The starting design was a 75-residue minibinder that laid two helices against a largely helical surface of its target, a coiled coil domain-containing protein from Planctomycetota. All structures and outcomes described here were computed, and none was tested by experiment.

Target sequence: MSARKDYIRKLDEELREWDRKIEELEVQVEKATIDDKVEIIDHIERLKTKQKLARKKHEELEQAHESVWEGLRDGVDSIFDDMISYTEAVMSKFKD

Starting binder: SKEKIERARKVLKRIGGKAARKKAKLERKKAAADDDDDDEAEEIEELFESYKRDLKIFRTLSKDLAKLEAEAAAQ

Here is the predicted structure of the unmutated complex.
């Protein structure tokens, strides 16, 4: 129980941090040249797609039976790691 | 260039469509809202903030595109 609950809470915190990072990119769109605007908007859409998948997996993990939730971790970790890596690459490319 | 303008037009149309869909969803949620449901009220506020961000992106891209189109027409 506590390990599962702690894991689910940590994933929720990561999703909330991603919302903030996406908002930062949306602000950067306002300042960018038109070429960079278009590129950042395309990246934001890809980020939101990855985040939607991560949110779906988080919800599935919350609803999973106690006997199976731990077997789902590797797949969920992989999805969140992909989201994290992509987000950091985008943020680094368009940082002020 | 002509290709830069065309790409920006496509993106602008896409963002405008997203903003319109969020606005329509907001109106549906507001019409169905129970005043006593704090979770529903929070969802509406978050969707409204998301809508405002899309609208701001739409407006700023629209301004830059109009300027670029005017510059291209002058050449």

At the center, binder residues A8, V11, I15, I57, L61, L65 and L68 covered a hydrophobic patch formed by the target's V29, I34, V38 and I41. Around it, the binder's K4, R7, R14, K18, R53 and K56 paired with target acids, and its D64 with the target's K37. Each subsequent design was made from, and compared with, the best one so far, called the baseline.

The first design, L61E/D64A, changed two residues of the binder's second helix that packed against the target's I34 and K37. The predicted change in binding was a large decrease, and no reliable pose emerged. A charge on the hydrophobic patch and the loss of the K37 salt bridge could each have contributed.

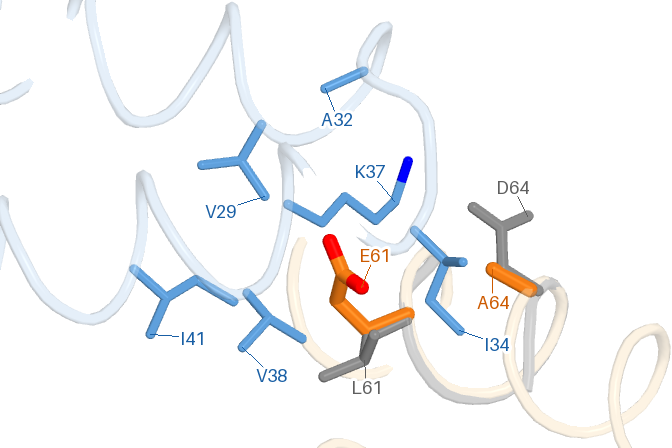
L61E/D64A overlaid on the earlier pose near target I34 and K37, with old side chains gray, new ones orange and target residues blue. Dashes in these pictures mark polar contacts in a single prediction; a bond that most other predictions lack is treated as absent in the text.

K18H/R53N replaced a first-helix lysine paired with the target's E45 and a second-helix arginine paired with its E23 and E26. With these substitutions, the modelled complex was about as tight as before, and the baseline stayed. H18 hydrogen-bonded to E45, N53 only grazed E26, and binder I57 lost touch with E26 and V29. The original salt bridges seemed dispensable, perhaps because exposed ion pairs gain little over contact with water.

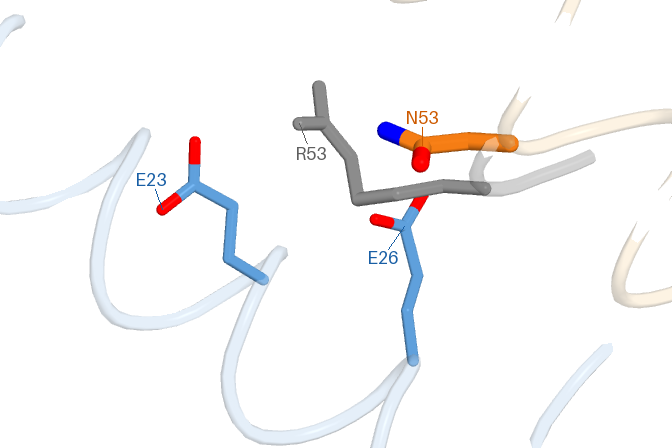
R53N beside target E23 and E26.

A8Y/R53Y altered the same arginine and the first-helix alanine resting on the target's I34. The variant looked like a far worse binder in the prediction and had no dependable pose. Since R53 had proved replaceable, crowding at position 8 was a plausible cause.

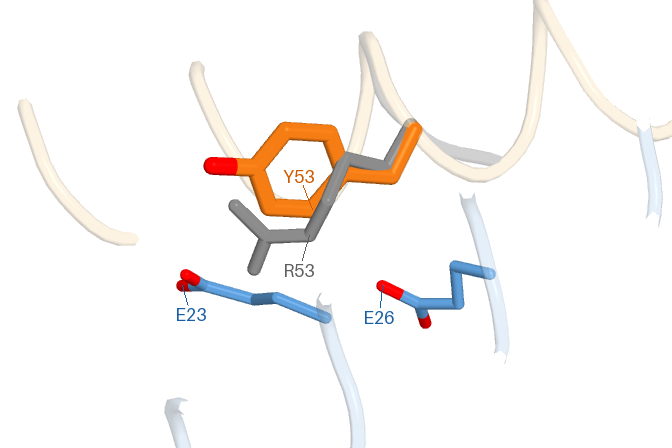
R53Y overlaid on the earlier pose near target E23 and E26.

R7Y/L61Q exchanged a first-helix arginine, which lay on the target's V38 and paired with D42, and the leucine over I34 and K37. It yielded a much looser predicted binder whose placement was uncertain. Either the missing charge or a polar amide on the patch might have been responsible.

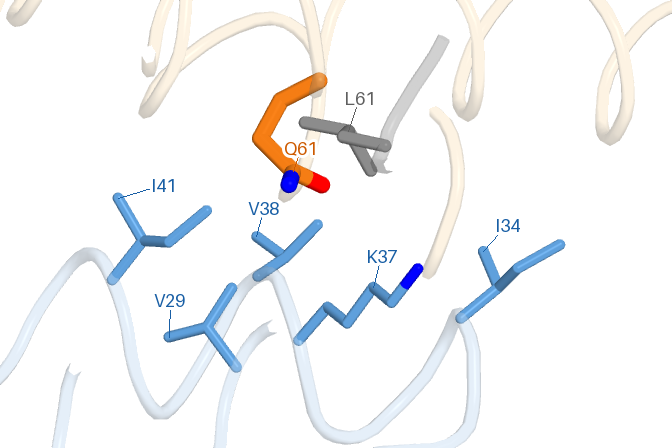
L61Q among target I34, K37, V38 and I41.

R14K/I57A shortened the binder arginine bridging the target's D42 and E45 and the isoleucine touching E26, V29 and I41. Computed binding fell sharply, leaving no trustworthy pose. Lysine kept the charge but lacked arginine's broad hydrogen-bonding group, while alanine probably left a gap.

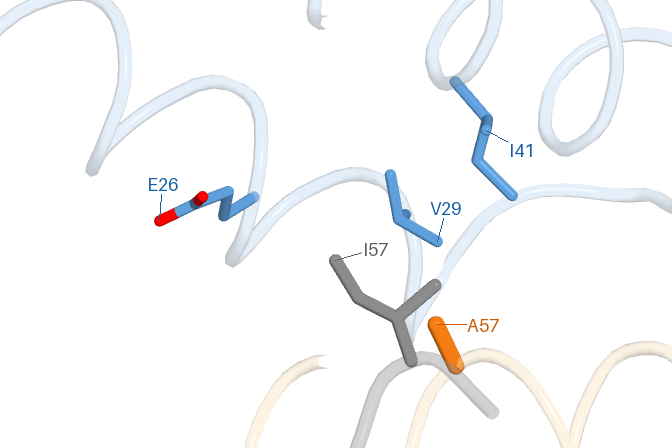
I57A facing target E26, V29 and I41.

R14M/I57V revisited those positions with an uncharged chain and a smaller branched one. The modelled complex was weaker. M14 touched the target's E45 without a salt bridge, and V57 reached only I41. Binder R7 also lost D42, although D54 gained a pairing with target K48. Both reduced charge pairing and thinner packing fitted the result.

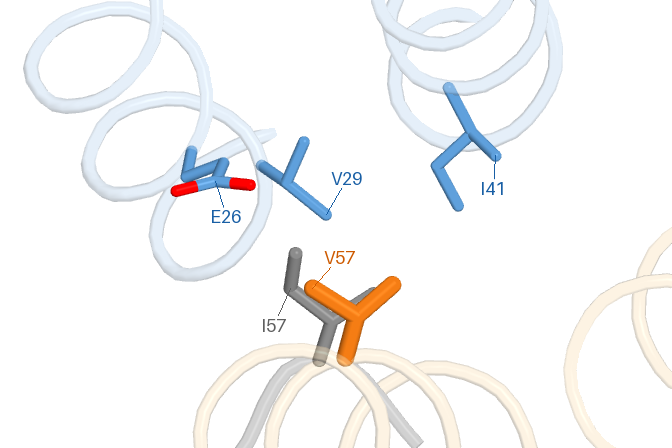
I57V facing target E26, V29 and I41.

K4H/K18Q replaced the binder lysines paired with the target's D35 and E45. The variant was predicted to be a worse binder than the baseline. H4 still packed on D35 and hydrogen-bonded to it, whereas Q18 scarcely reached E45. Given the earlier tolerance at position 18, the lost charge at position 4 was the likelier cause.

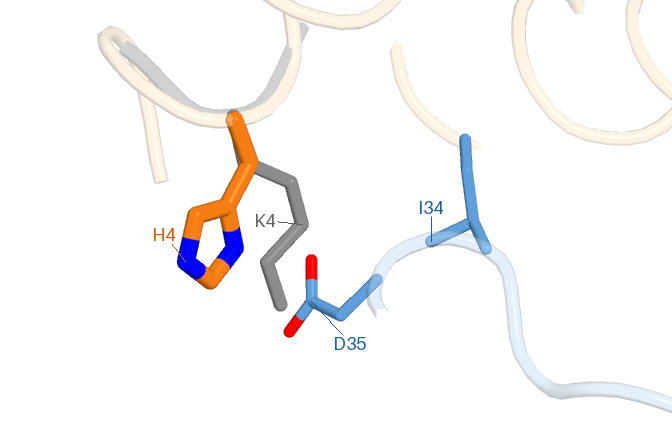
K4H beside target I34 and D35.

K22G/L61D removed a first-helix lysine close to the target's like-charged K48 and put an acid in place of the leucine on I34 and K37. It gave a far looser predicted binder with no convincing pose. Any relief of repulsion was presumably outweighed by burying a carboxylate or by glycine destabilizing the helix.

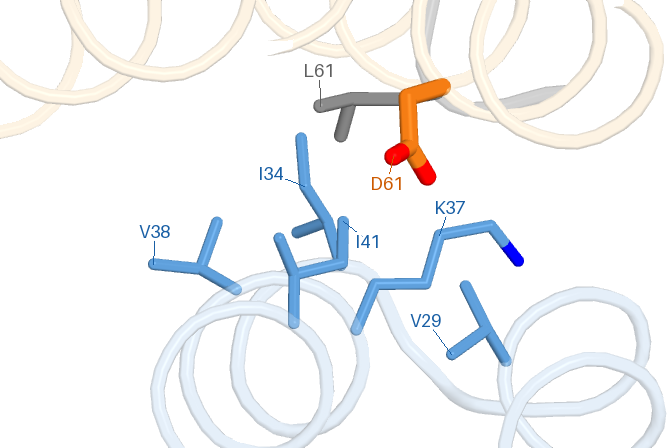
L61D overlaid on the earlier pose among target I34, K37, V38 and I41.

K4L/L61F put hydrophobic replacements at the lysine paired with the target's D35 and at that same leucine. Predicted binding decreased. L4 touched D35 without charge pairing, F61 contacted I34, V38 and I41 instead of I34 and K37, and binder R7 lost its bridge to D42. The patch apparently accommodated a ring, but any new packing did not offset the losses.

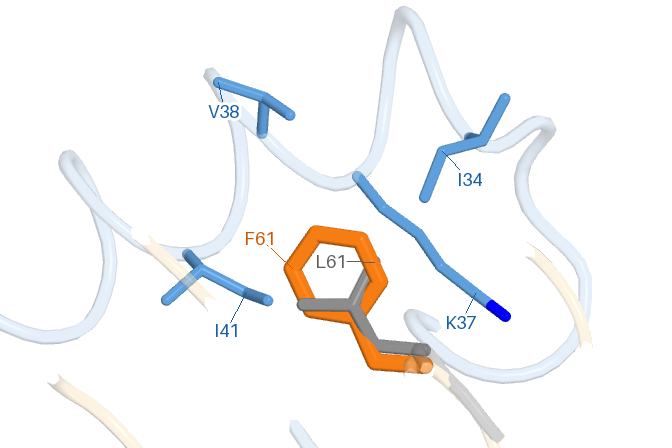
L61F among target I34, K37, V38 and I41.

R53A/D64Y changed the binder residues paired with the target's E23 and E26 and with its K37. The computed complex was much weaker, and its geometry was unresolved. Because R53 had been expendable before, suspicion fell more on losing the small acid beside K37.

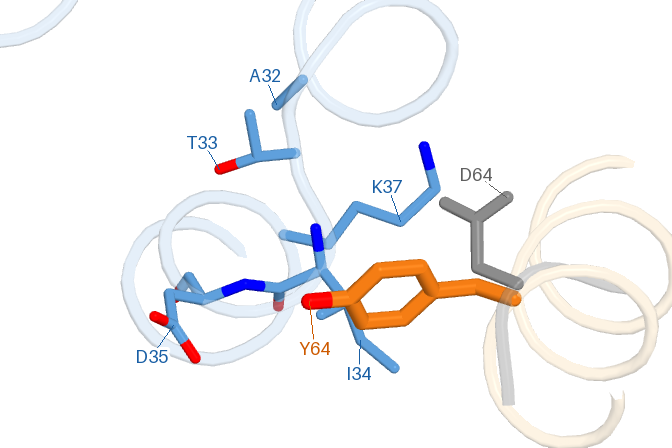
D64Y overlaid on the earlier pose near target I34, D35 and K37.

E42Q/S50E altered two residues of the binder's second helix, neither in steady contact with the target. The variant looked like a better binder in the prediction and became the baseline. The new residues made no lasting contact either, but binder D54 gained a salt bridge to target K48, and K18 stopped packing on E45 while keeping its charge pairing. The effect was presumably indirect, and the contacts did not establish its cause.

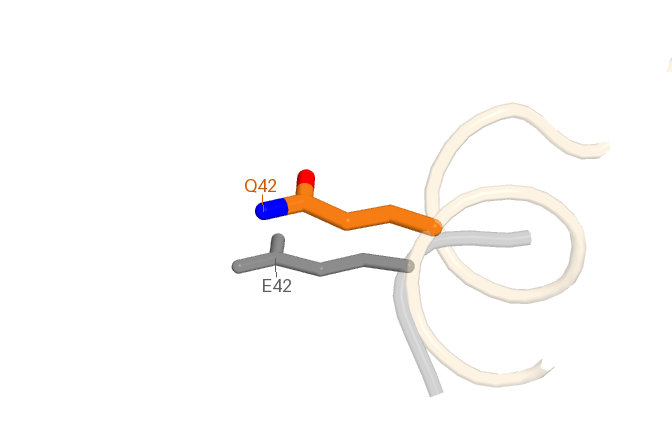
E42Q on the binder, with no target residue close enough to be drawn.

R7Y/A8Y, made on this new baseline, replaced the arginine on the target's V38 and D42 and the alanine on I34. It produced a far looser predicted binder. Y7 packed on V38, E39 and D42 and hydrogen-bonded to D42, while Y8 touched V38 and bonded to the I34 backbone. Binder L61 gained I41, but V11 lost it, I57 lost E26 and D54 lost K48. The rings seemed to have displaced the helices from their earlier fit.

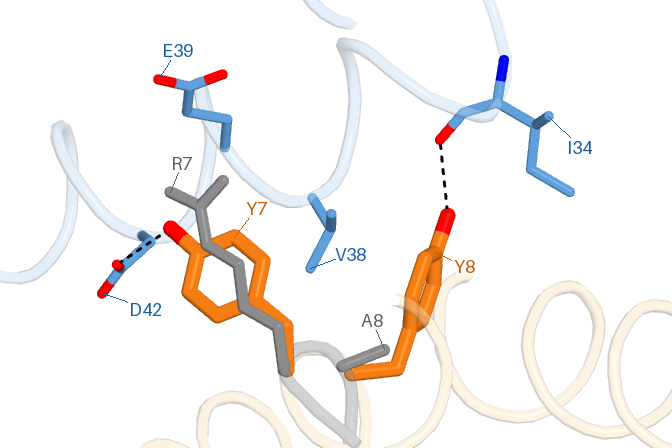
R7Y/A8Y near target I34, V38, E39 and D42, with the old binder overlaid on the new pose.

L61P/D64E changed the binder pair lying against the target's I34 and K37. Expected binding dropped steeply, and no pose was reliable. Proline probably disrupted the helix, which left the effect of the longer acid unknown.

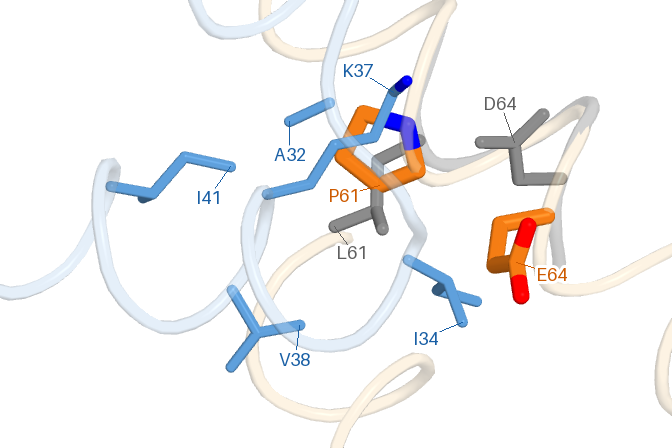
L61P/D64E overlaid on the earlier pose near target I34, K37 and I41.

D54E/K56I lengthened the binder acid lying near the target's E26 and paired with K48, and replaced the lysine paired with E30. The modelled complex was essentially no different, so the baseline was retained. E54 kept the K48 bridge without the close approach to E26, and I56 still packed on E30. The E30 salt bridge appeared to be minor, unless the substitutions offset each other.

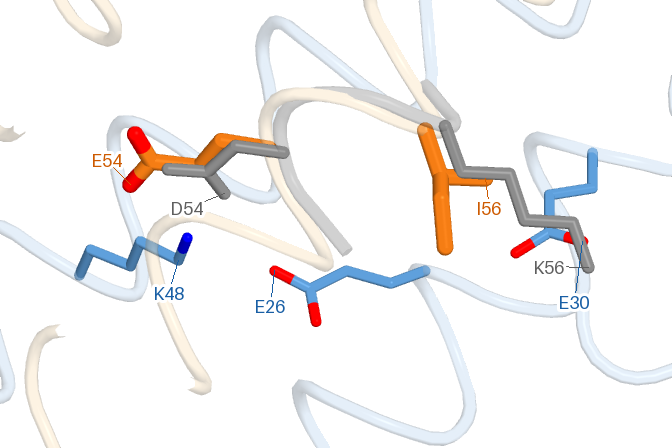
D54E/K56I beside target E26, E30 and K48.

A8L/D64N enlarged the alanine on the target's I34 and neutralized the aspartate paired with K37. The prediction showed a much worse binder without a settled pose. Asparagine nearly preserved aspartate's shape, pointing to lost charge, crowding at position 8, or both.

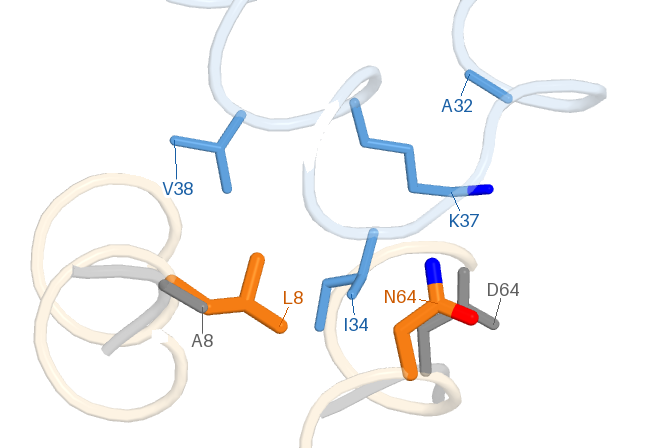
A8L/D64N overlaid on the earlier pose near target I34, K37 and V38.

K18L/T60S replaced the lysine paired with the target's E45 and a second-helix threonine that packed on K37 in the baseline. It yielded a tighter predicted binder and was carried forward. L18 made only glancing contact with E45, while S60 hydrogen-bonded to K37. That bond may have helped, as may leucine's preference for helices, but neither substitution was tested alone.

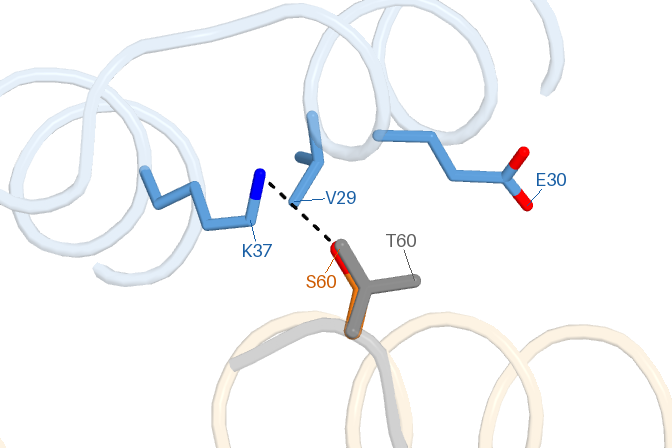
T60S near target V29, E30 and K37.

R53E/D64N reversed the binder charge facing the target's E23 and E26 and neutralized the acid facing K37. Predicted binding decreased greatly, with no credible pose. Repulsion from the target acids probably compounded the loss of the K37 pairing.

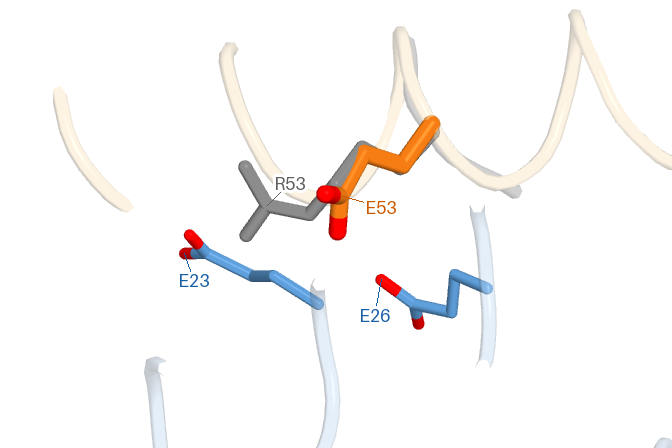
R53E overlaid on the earlier pose near target E23 and E26.

The best design overall was therefore K18L/E42Q/S50E/T60S, which had a confidently modelled interface and was predicted to bind better than the start.

Final binder: SKEKIERARKVLKRIGGLAARKKAKLERKKAAADDDDDDEAQEIEELFEEYKRDLKIFRSLSKDLAKLEAEAAAQ

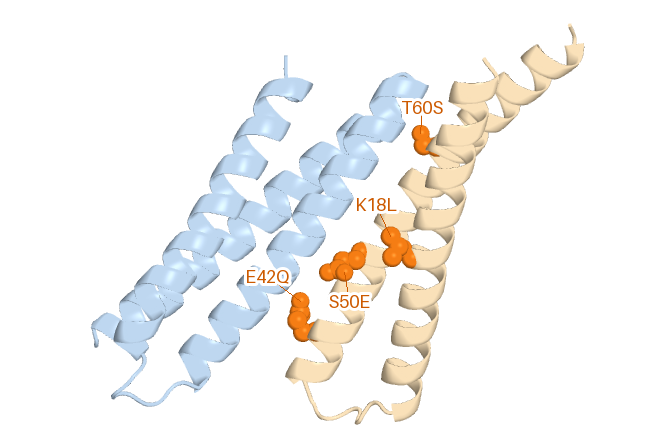
The final complex, with the target pale blue, the binder pale orange and side chains that differ from the start as orange spheres.

Because substitutions always came in pairs, the preferences at single positions remained inferences. The predictions favored covering the target's V29, I34, V38 and I41 with aliphatic side chains: a small alanine at binder position 8, isoleucine at 57 and leucine at 61, supported by the unchanged V11, I15 and L68. Around that core, they favored K4, R7 and R14 against the target's D35, D42 and E45, and D64 against K37, with serine at 60 as a possible additional partner. An acid at 54 could pair with target K48, while positions 18, 53 and 56 tolerated some uncharged replacements. The changes to avoid were those that recurred in designs with weaker predicted binding: bulk at 8, shorter side chains at 57, polar residues or proline at 61, replacement of D64, and loss of the native basic residues at 4, 7 and 14.